# A nanobody against a flavoprotein-like C-terminal domain

The target is a fumarate reductase/succinate dehydrogenase flavoprotein-like C-terminal domain-containing protein from the Patescibacteria group.

Target sequence: MIRQQLQKLMWEKVGIVRRRRYLKEALKQIKKWEKQKVEDMELRNMLLVSRLIVESALKRKKSLGCHYVL

Starting nanobody, numbered sequentially along the chain: QVQLQESGGGLVQAGSSLRLACAATGSPFSIYATGWYRQAPGKQRGMVAIITADGFLVYADSVKGRFTISRDNAKNTVYLQMNSLKPEDTATYYCHAFRLYGRGRGGGIGNYWGQGTQVTVSS

The two are predicted to dock like this:
């Protein structure tokens, strides 16, 4: 259940359009799943990696906020 | 199908350096979040360092300032430079490649692990 929901969340909110609002929503949901008892070690790792990818996407915009051509 | 092969592990004294390499075949690393995890006996496997497809670098707090991840796309290889090694760094180090989705809606999840390379740091 969480595995398929994570795949869908990452597809819809992180993969297709990387808007800051959608990234924050994905981050909240991943953190909520991480607080549950997830005994599947592979799933726990997928949650960790997915959270780090979303956090890095949010941090990269912040740390590079002046960087691009605009 | 992606295959990952680690190398560069060994037995070293505390304070020494090692450089791990992970070579990929079957797909370019450039489309994956790739990185290194480690597992000590009796412990859970933990993230050490990740480089995203976009080139973002993420490190575990315990290795920041000592370890550096890098990627050479021409060699399809990811490296972990480990400096100032401590006995606490002793573990099996695993290379990992993870892709959250394919292009568009037709993608899946790629989740690939290497066999591991042993790093032992003696006091």
């Amino acid at each position: 259940m969480i595995r398929q929901q994570l795949q869908k969340l990452m597809w819809e909110k992180v993969g297709i359009v990387r808007r800051r609002r959608y990234l924050k929503e994905a981050l909240k949901q991943i953190k909520k799943w991480e607080k549950q008892k997830v005994e599947d070690m592979e799933l726990r790792n997928m949650l960790l990696v997915s959270r780090l990818i979303v956090e890095s996407a949010l941090k990269r915009k912040k740390s590079l906020g002046c960087h691009y051509v605009l | 199908q992606v295959q990952l092969q680690e190398s560069g592990g060994g037995l070293v004294q505390a304070g020494s350096s090692l450089r791990l390499a992970c070579a990929a075949t079957g797909s370019p690393f450039s489309i994956y979040a790739t990185g290194w995890y480690r597992q000590a006996p009796g412990k859970q496997r933990g993230m050490v360092a990740i480089i995203t497809a976009d080139g973002f670098l993420v490190y575990a707090d315990s290795v920041k300032g000592r370890f550096t991840i890098s990627r050479d796309n021409a060699k399809n290889t990811v490296y972990l430079q480990m400096n100032s090694l401590k006995p606490e760094d002793t573990a099996t180090y695993y290379c990992h490649a993870f892709r959250l989705y394919g292009r568009g809606r037709g993608g899946g999840i790629g989740n690939y692990w290497g066999q591991g390379t042993q790093v032992t740091v003696s006091s």

All structures and binding outcomes here are computed, not measured in a laboratory.

## CDR2 and target Ile53

Round 1 makes the swap Thr52→Leu in the binder's CDR2, where threonine only grazes target Ile53. Taken on its own, this swap is predicted to favor binding, and it is carried forward.

The new leucine packs against target Leu52 and Ile53. Binder Asp54 also gains a hydrogen bond to target Ser56, while binder Ala33 eases away from target Ile53. A larger, wholly nonpolar side chain probably covers this hydrophobic patch better than threonine can.

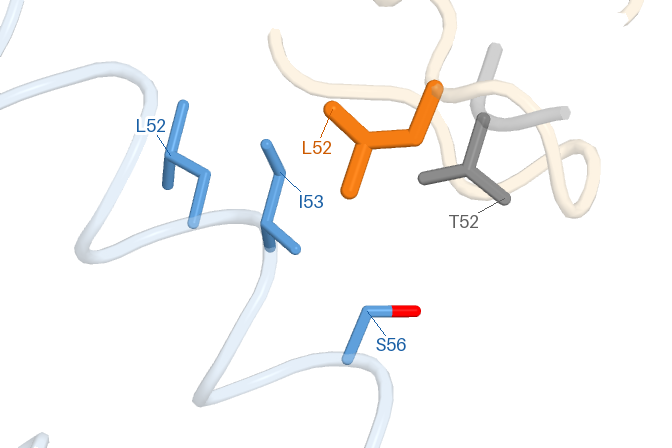
Thr52→Leu near target Leu52, Ile53 and Ser56, with the old side chain in gray, the new one in orange and target residues in blue. Dashes in these pictures mark polar contacts in a single prediction; the text follows the consensus of the predictions, so the two can differ.

## CDR3 and CDR1

Round 2 tries Leu100→Asn/Tyr101→His/Ile109→Leu in CDR3. Leu100 rests on target Met10, Tyr101 brushes target Trp11, and Ile109 lies against target Arg3, Gln7 and Met46. The resulting binder roughly matches the best design so far in predicted binding and is not kept.

Asn100 and His101 retain their predecessors' contacts. Leu109 loses target Arg3, while binder Asn111 picks up target Met46, so the small changes may balance out.

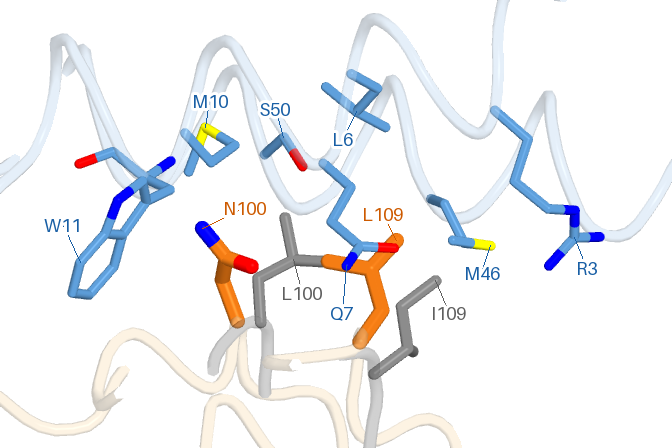
Ile109→Leu and Leu100→Asn near target Arg3, Gln7, Met10 and Met46.

Round 3 tries Ala33→Gly/Gly102→Ala/Gly104→Arg. Ala33 in CDR1 lightly touches target Val49. In CDR3, Gly102 skims target Trp11 and Gly104 has no stable partner. With these swaps, predicted binding gets worse, and they are dropped.

The variant cannot be placed reliably on the target, so contacts offer no explanation. Adding or removing glycine changes backbone freedom, which may reshape the loops.

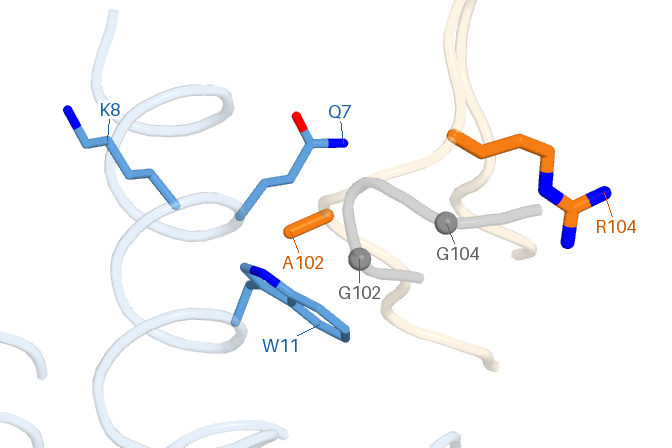
Gly102→Ala and Gly104→Arg near target Gln7, Lys8 and Trp11.

## CDR2 along target Leu52 to Ser56

Round 4 makes the swap Phe56→Gly, removing a CDR2 ring that lies against target Ser56. By itself, the swap appears binding-neutral in the prediction, and Phe56 stays.

Glycine keeps only a faint contact with that serine. The ring apparently adds little, perhaps because a small polar partner offers little hydrophobic surface to bury.

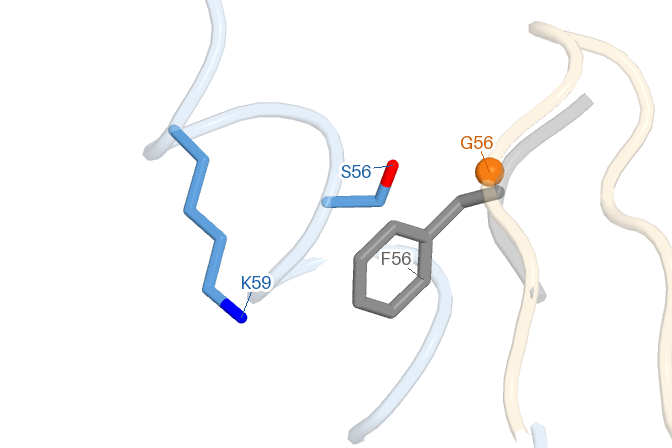
Phe56→Gly near target Ser56 and Lys59.

Round 5 tries Leu52→His/Arg103→Val. Binder Leu52 covers target Leu52 and Ile53, while Arg103 in CDR3 makes no lasting contact. This binder is predicted to fall far short of the best design so far and is set aside.

No dependable binding arrangement emerges. A polar histidine plausibly suits the hydrophobic patch poorly, although its effect cannot be separated from that of Val103.

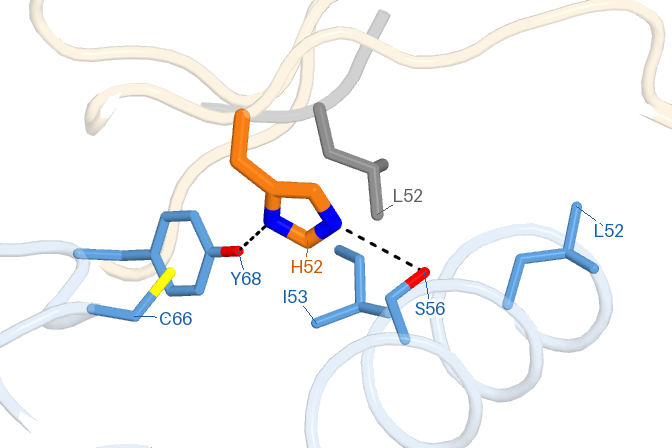
Leu52→His near target Leu52, Ile53, Ser56 and Tyr68.

## The loops across the target's helices

Round 6 tries Leu52→Lys/Leu100→Tyr/Ile109→Val. Binder Leu52 meets target Leu52 and Ile53, Leu100 meets target Met10, and Ile109 meets target Arg3, Gln7 and Met46. When it comes to this combination, modelled binding gets worse, and it is not kept.

Again the complex is too uncertain to read. Burying a charged lysine against nonpolar residues could be costly, but either CDR3 swap may contribute.

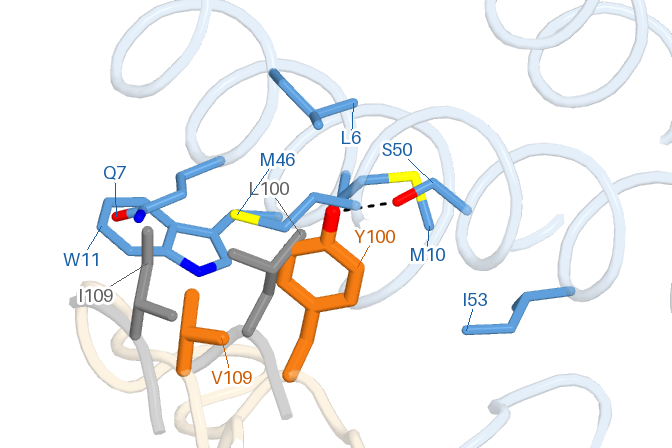
Leu100→Tyr and Ile109→Val near target Gln7, Met10 and Met46.

Round 7 tries Ala33→Asp/Arg103→Leu/Ile109→Thr. Ala33 grazes target Val49, Arg103 has no regular partner, and Ile109 packs against target Arg3, Gln7 and Met46. Taken together, the swaps are predicted to disfavor binding and are discarded.

The binder shifts. Asp33 holds no steady contact, Leu103 brushes target Trp11, and Thr109 just reaches target Gln7. Hydrogen bonds form elsewhere to target Glu42 and Gln7, but the one to target Ser56 disappears, as does the packing of binder Phe98 against target Val49. Making positions 33 and 109 polar may unsettle the hydrophobic fit.

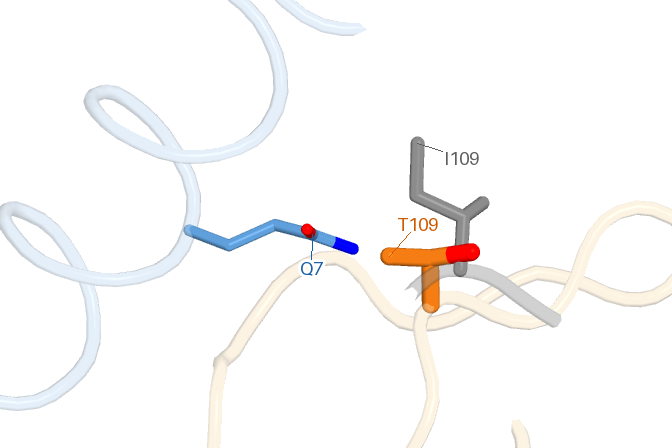
Ile109→Thr near target Gln7, with the old binder laid onto the new pose.

Round 8 tries Leu52→Asn/Phe98→Leu/Asn111→His. Binder Leu52 sits on target Leu52 and Ile53. In CDR3, Phe98 sits on target Met46 and Val49, and Asn111 hydrogen-bonds to target Glu42. The variant is computed to underperform the best design so far by a wide margin and is dropped.

There is no trustworthy pose to inspect. Another polar residue at binder position 52 is a reasonable suspect, but no swap is tested alone.

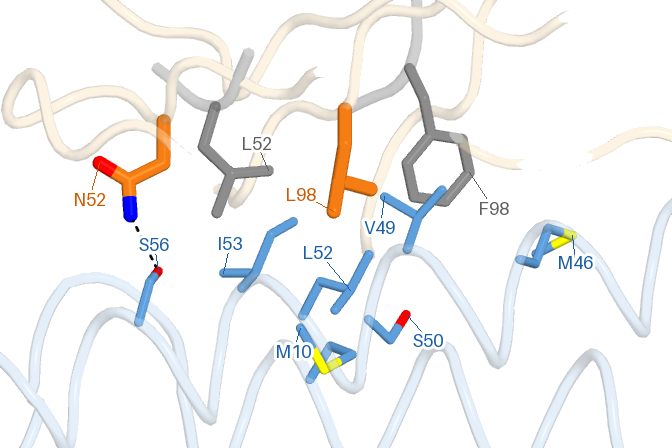
Phe98→Leu and Leu52→Asn near target Met46, Val49, Leu52 and Ile53.

## CDR3 and the target's N-terminal helix

Round 9 tries Leu100→Phe/Asn111→Ser. Leu100 touches target Met10, and Asn111 hydrogen-bonds to target Glu42. With this pair, predicted binding gets better, and both swaps are carried forward.

Phe100 spreads across target Leu6, Gln7, Met10 and Val69, while Ser111 preserves the bond to target Glu42. Binder Ile50 gains packing against target Leu52, and binder Arg45 replaces Gln44 against target Met41. The broad ring likely fills space that leucine leaves open, though serine may share the credit.

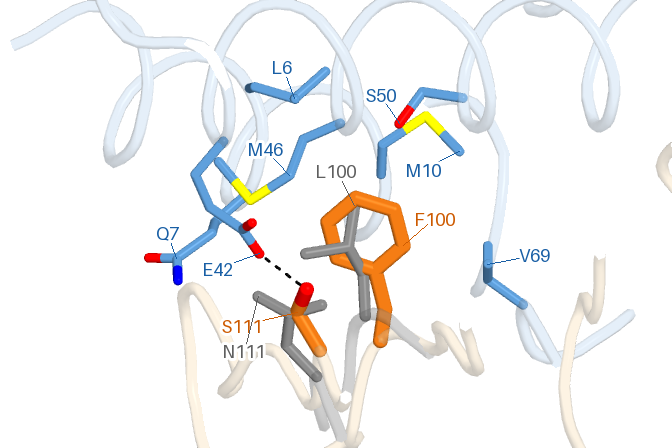
Leu100→Phe and Asn111→Ser near target Leu6, Gln7, Met10, Glu42 and Val69.

Round 10 tries Val58→Ser/Phe98→Leu/Gly107→Asp. Val58 in CDR2 rests on target Leu52, Phe98 rests on target Met46 and Val49, and Gly107 in CDR3 skims target Gln7. As a group, these swaps are predicted to favor binding, and all are kept.

Ser58 and Leu98 retain the old partners, and Asp107 forms a salt bridge with target Arg3. The backbone of binder Tyr101 now hydrogen-bonds to target Gln7. CDR2 gains packing against target Leu48 and Leu70 while losing it at target Lys59 and Arg60. The charge pair is a plausible source of the gain, although it is not isolated. Leu98, also present in round 8, is evidently tolerated in this setting.

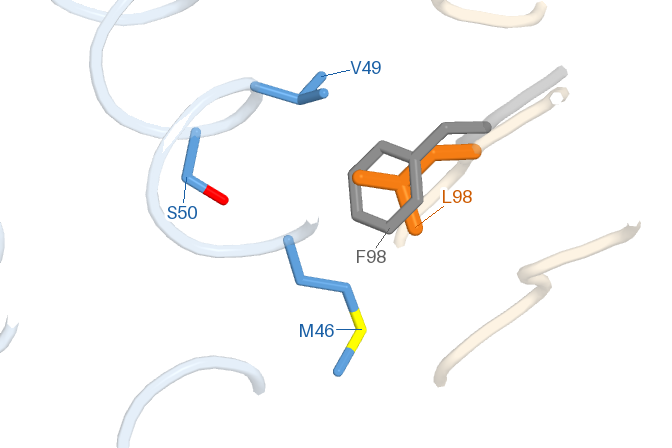
Phe98→Leu near target Met46, Val49 and Ser50.

Round 11 tries Phe100→Leu/Gly102→Lys/Asp107→Asn. Phe100 contacts target Leu6, Gln7, Met10 and Val69, Gly102 grazes target Gln7 and Trp11, and Asp107 pairs with target Arg3. This binder is predicted to bind far less well than the best design so far and is rejected.

Leu100 packs only against target Leu70, Lys102 lies on target Trp11 and Tyr68, and neutral Asn107 finds no stable partner. The backbone bond to target Gln7 also goes. The lysine's contacts seem unable to offset the loss of both aromatic packing and the salt bridge.

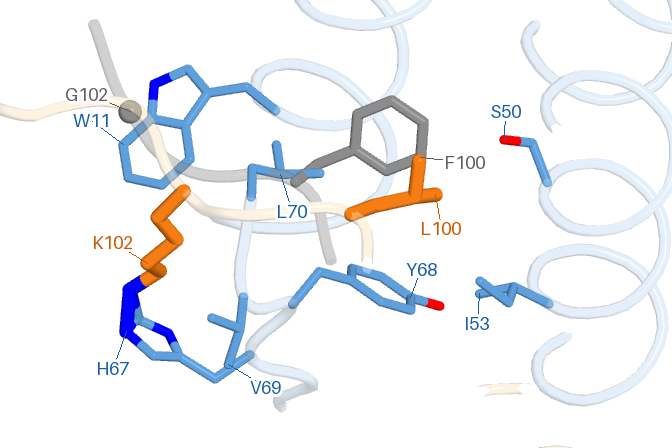
Phe100→Leu and Gly102→Lys near target Trp11, Tyr68 and Leu70.

## The outer part of CDR2

Round 12 tries Phe56→Tyr/Ser58→Thr, at positions touching target Ser56 and Leu52, respectively. Here predicted binding stays about where it was, so neither swap is adopted.

Both contacts persist, and Tyr56 adds a hydrogen bond to target Lys59, but CDR2 loses packing against target Leu48 and Leu70. The changes may cancel, or the new bond may be worth little because water competes for it.

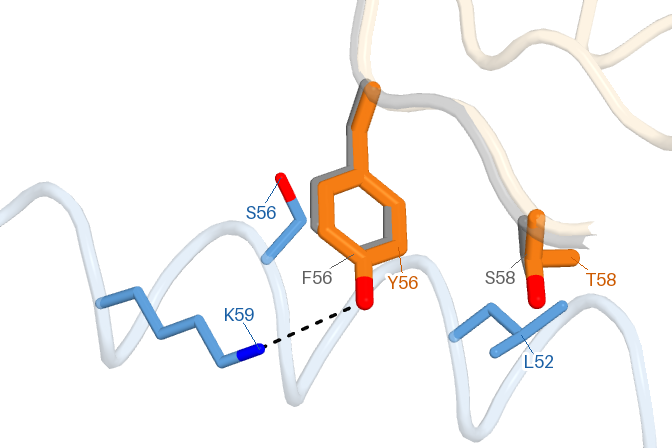
Phe56→Tyr and Ser58→Thr near target Leu52, Ser56 and Lys59.

## Around target Gln7

Round 13 makes the swap Gly108→Asn in CDR3, where glycine lightly touches target Gln7. On its own, the swap is predicted to disfavor binding, and glycine stays.

Asn108 makes the same faint contact. Binder Arg103 gains packing against target Trp11, but the Asp107 salt bridge to target Arg3 breaks and binder Ala53 loses its packing against target Leu70. Glycine may allow a backbone shape that aims the neighboring aspartate at its partner.

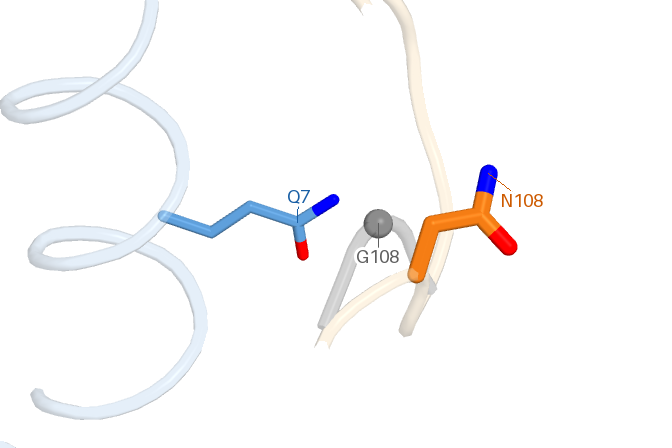
Gly108→Asn near target Gln7.

Round 14 tries Tyr32→Trp/Tyr101→Ala. Tyr32 in CDR1 brushes target Leu70, and the Tyr101 backbone hydrogen-bonds to target Gln7. The variant trails the best design so far in predicted binding and is not kept.

Trp32 has no consistent contact, and Ala101 merely grazes target Trp11. Binder Phe100 gains target Ile53, but the salt bridge to target Arg3 is lost again. Since alanine could offer the same backbone bond, its loss suggests a change in how CDR3 sits.

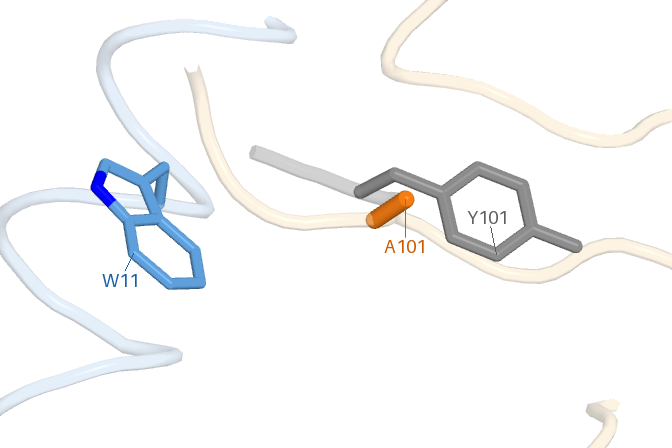
Tyr101→Ala near target Trp11.

## Around target Leu48 to Ile53

Round 15 tries Ala33→Phe/Ile50→Gln. Ala33 lies just within reach of target Val49, Ile53 and Leu70, while Ile50 in CDR2 packs against target Leu48 and Leu52. With these swaps, modelled binding gets far worse, and both are dropped.

No reliable pose is found. Phenylalanine may crowd a narrow space, and glutamine would put a polar amide against leucines. Either could be responsible.

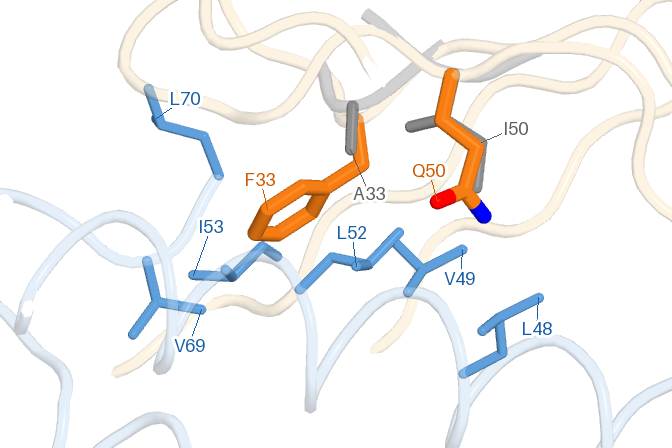
Ile50→Gln and Ala33→Phe near target Leu48, Val49, Leu52 and Ile53, with the variant laid onto the earlier design's pose.

Round 16 tries Leu52→Trp/Phe100→Tyr. Binder Leu52 covers target Leu52 and Ile53, and Phe100 covers target Leu6, Gln7, Met10 and Val69. Together, the swaps are predicted to disfavor binding strongly and are not kept.

Trp52 keeps the old partners and adds target Ser56. Tyr100 hydrogen-bonds to target Ser50 but loses target Leu6 and Val69. The binder shifts, trading framework packing at target Met41, Asn45 and Leu48 for contacts farther along that helix. The extra bulk or the hydroxyl may push it out of a better fit.

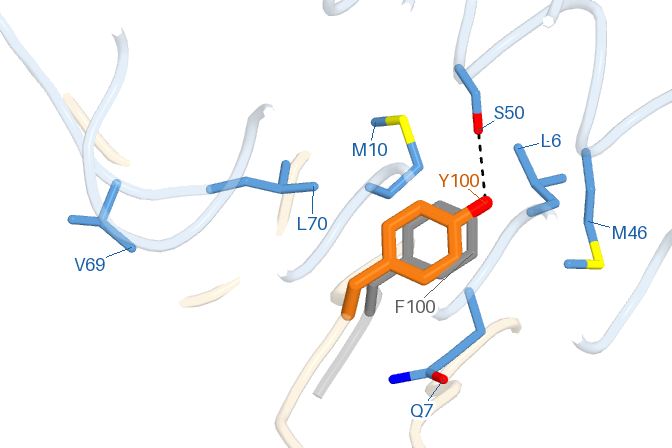
Phe100→Tyr near target Leu6, Gln7, Met10, Ser50 and Val69.

## The whole interface

The best design overall comes from round 10 and carries Thr52→Leu/Val58→Ser/Phe98→Leu/Leu100→Phe/Gly107→Asp/Asn111→Ser. It is predicted to bind far better than the starting nanobody, with moderate confidence in the modelled interface.

Final sequence: QVQLQESGGGLVQAGSSLRLACAATGSPFSIYATGWYRQAPGKQRGMVAIILADGFLSYADSVKGRFTISRDNAKNTVYLQMNSLKPEDTATYYCHALRFYGRGRGDGIGSYWGQGTQVTVSS

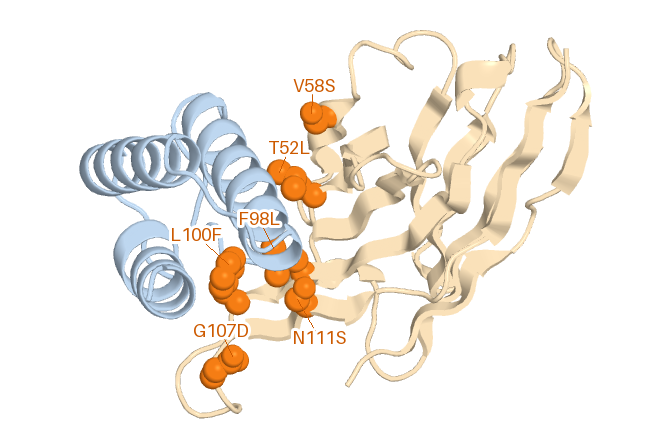
The final complex, with the target in pale blue, the binder in pale orange and side chains that differ from the start as orange spheres.

The predictions favor well-sized nonpolar side chains at the center: binder Ile50 and Leu52 over target Leu48, Leu52 and Ile53, binder Leu98 and Ile109 around target Met46, and binder Phe100 against target Leu6, Met10 and Val69. Of these, only Leu52 is supported by a single swap. Framework residues Tyr37, Arg45, Met47 and Trp113 extend the contact over target Met41, Asn45 and Leu48.

Around that center, the predictions favor an acidic residue at binder position 107 facing target Arg3, glycine at 108, a Tyr101 backbone that reaches target Gln7, and a small hydrogen-bond donor at 111 for target Glu42. Binder positions 56 and 58 appear more forgiving. They argue, mostly from combined swaps, against polar or very bulky residues at binder position 52, polar ones at 50 and 109, tyrosine at 100, replacing Ala33, and loop changes that break the salt bridge.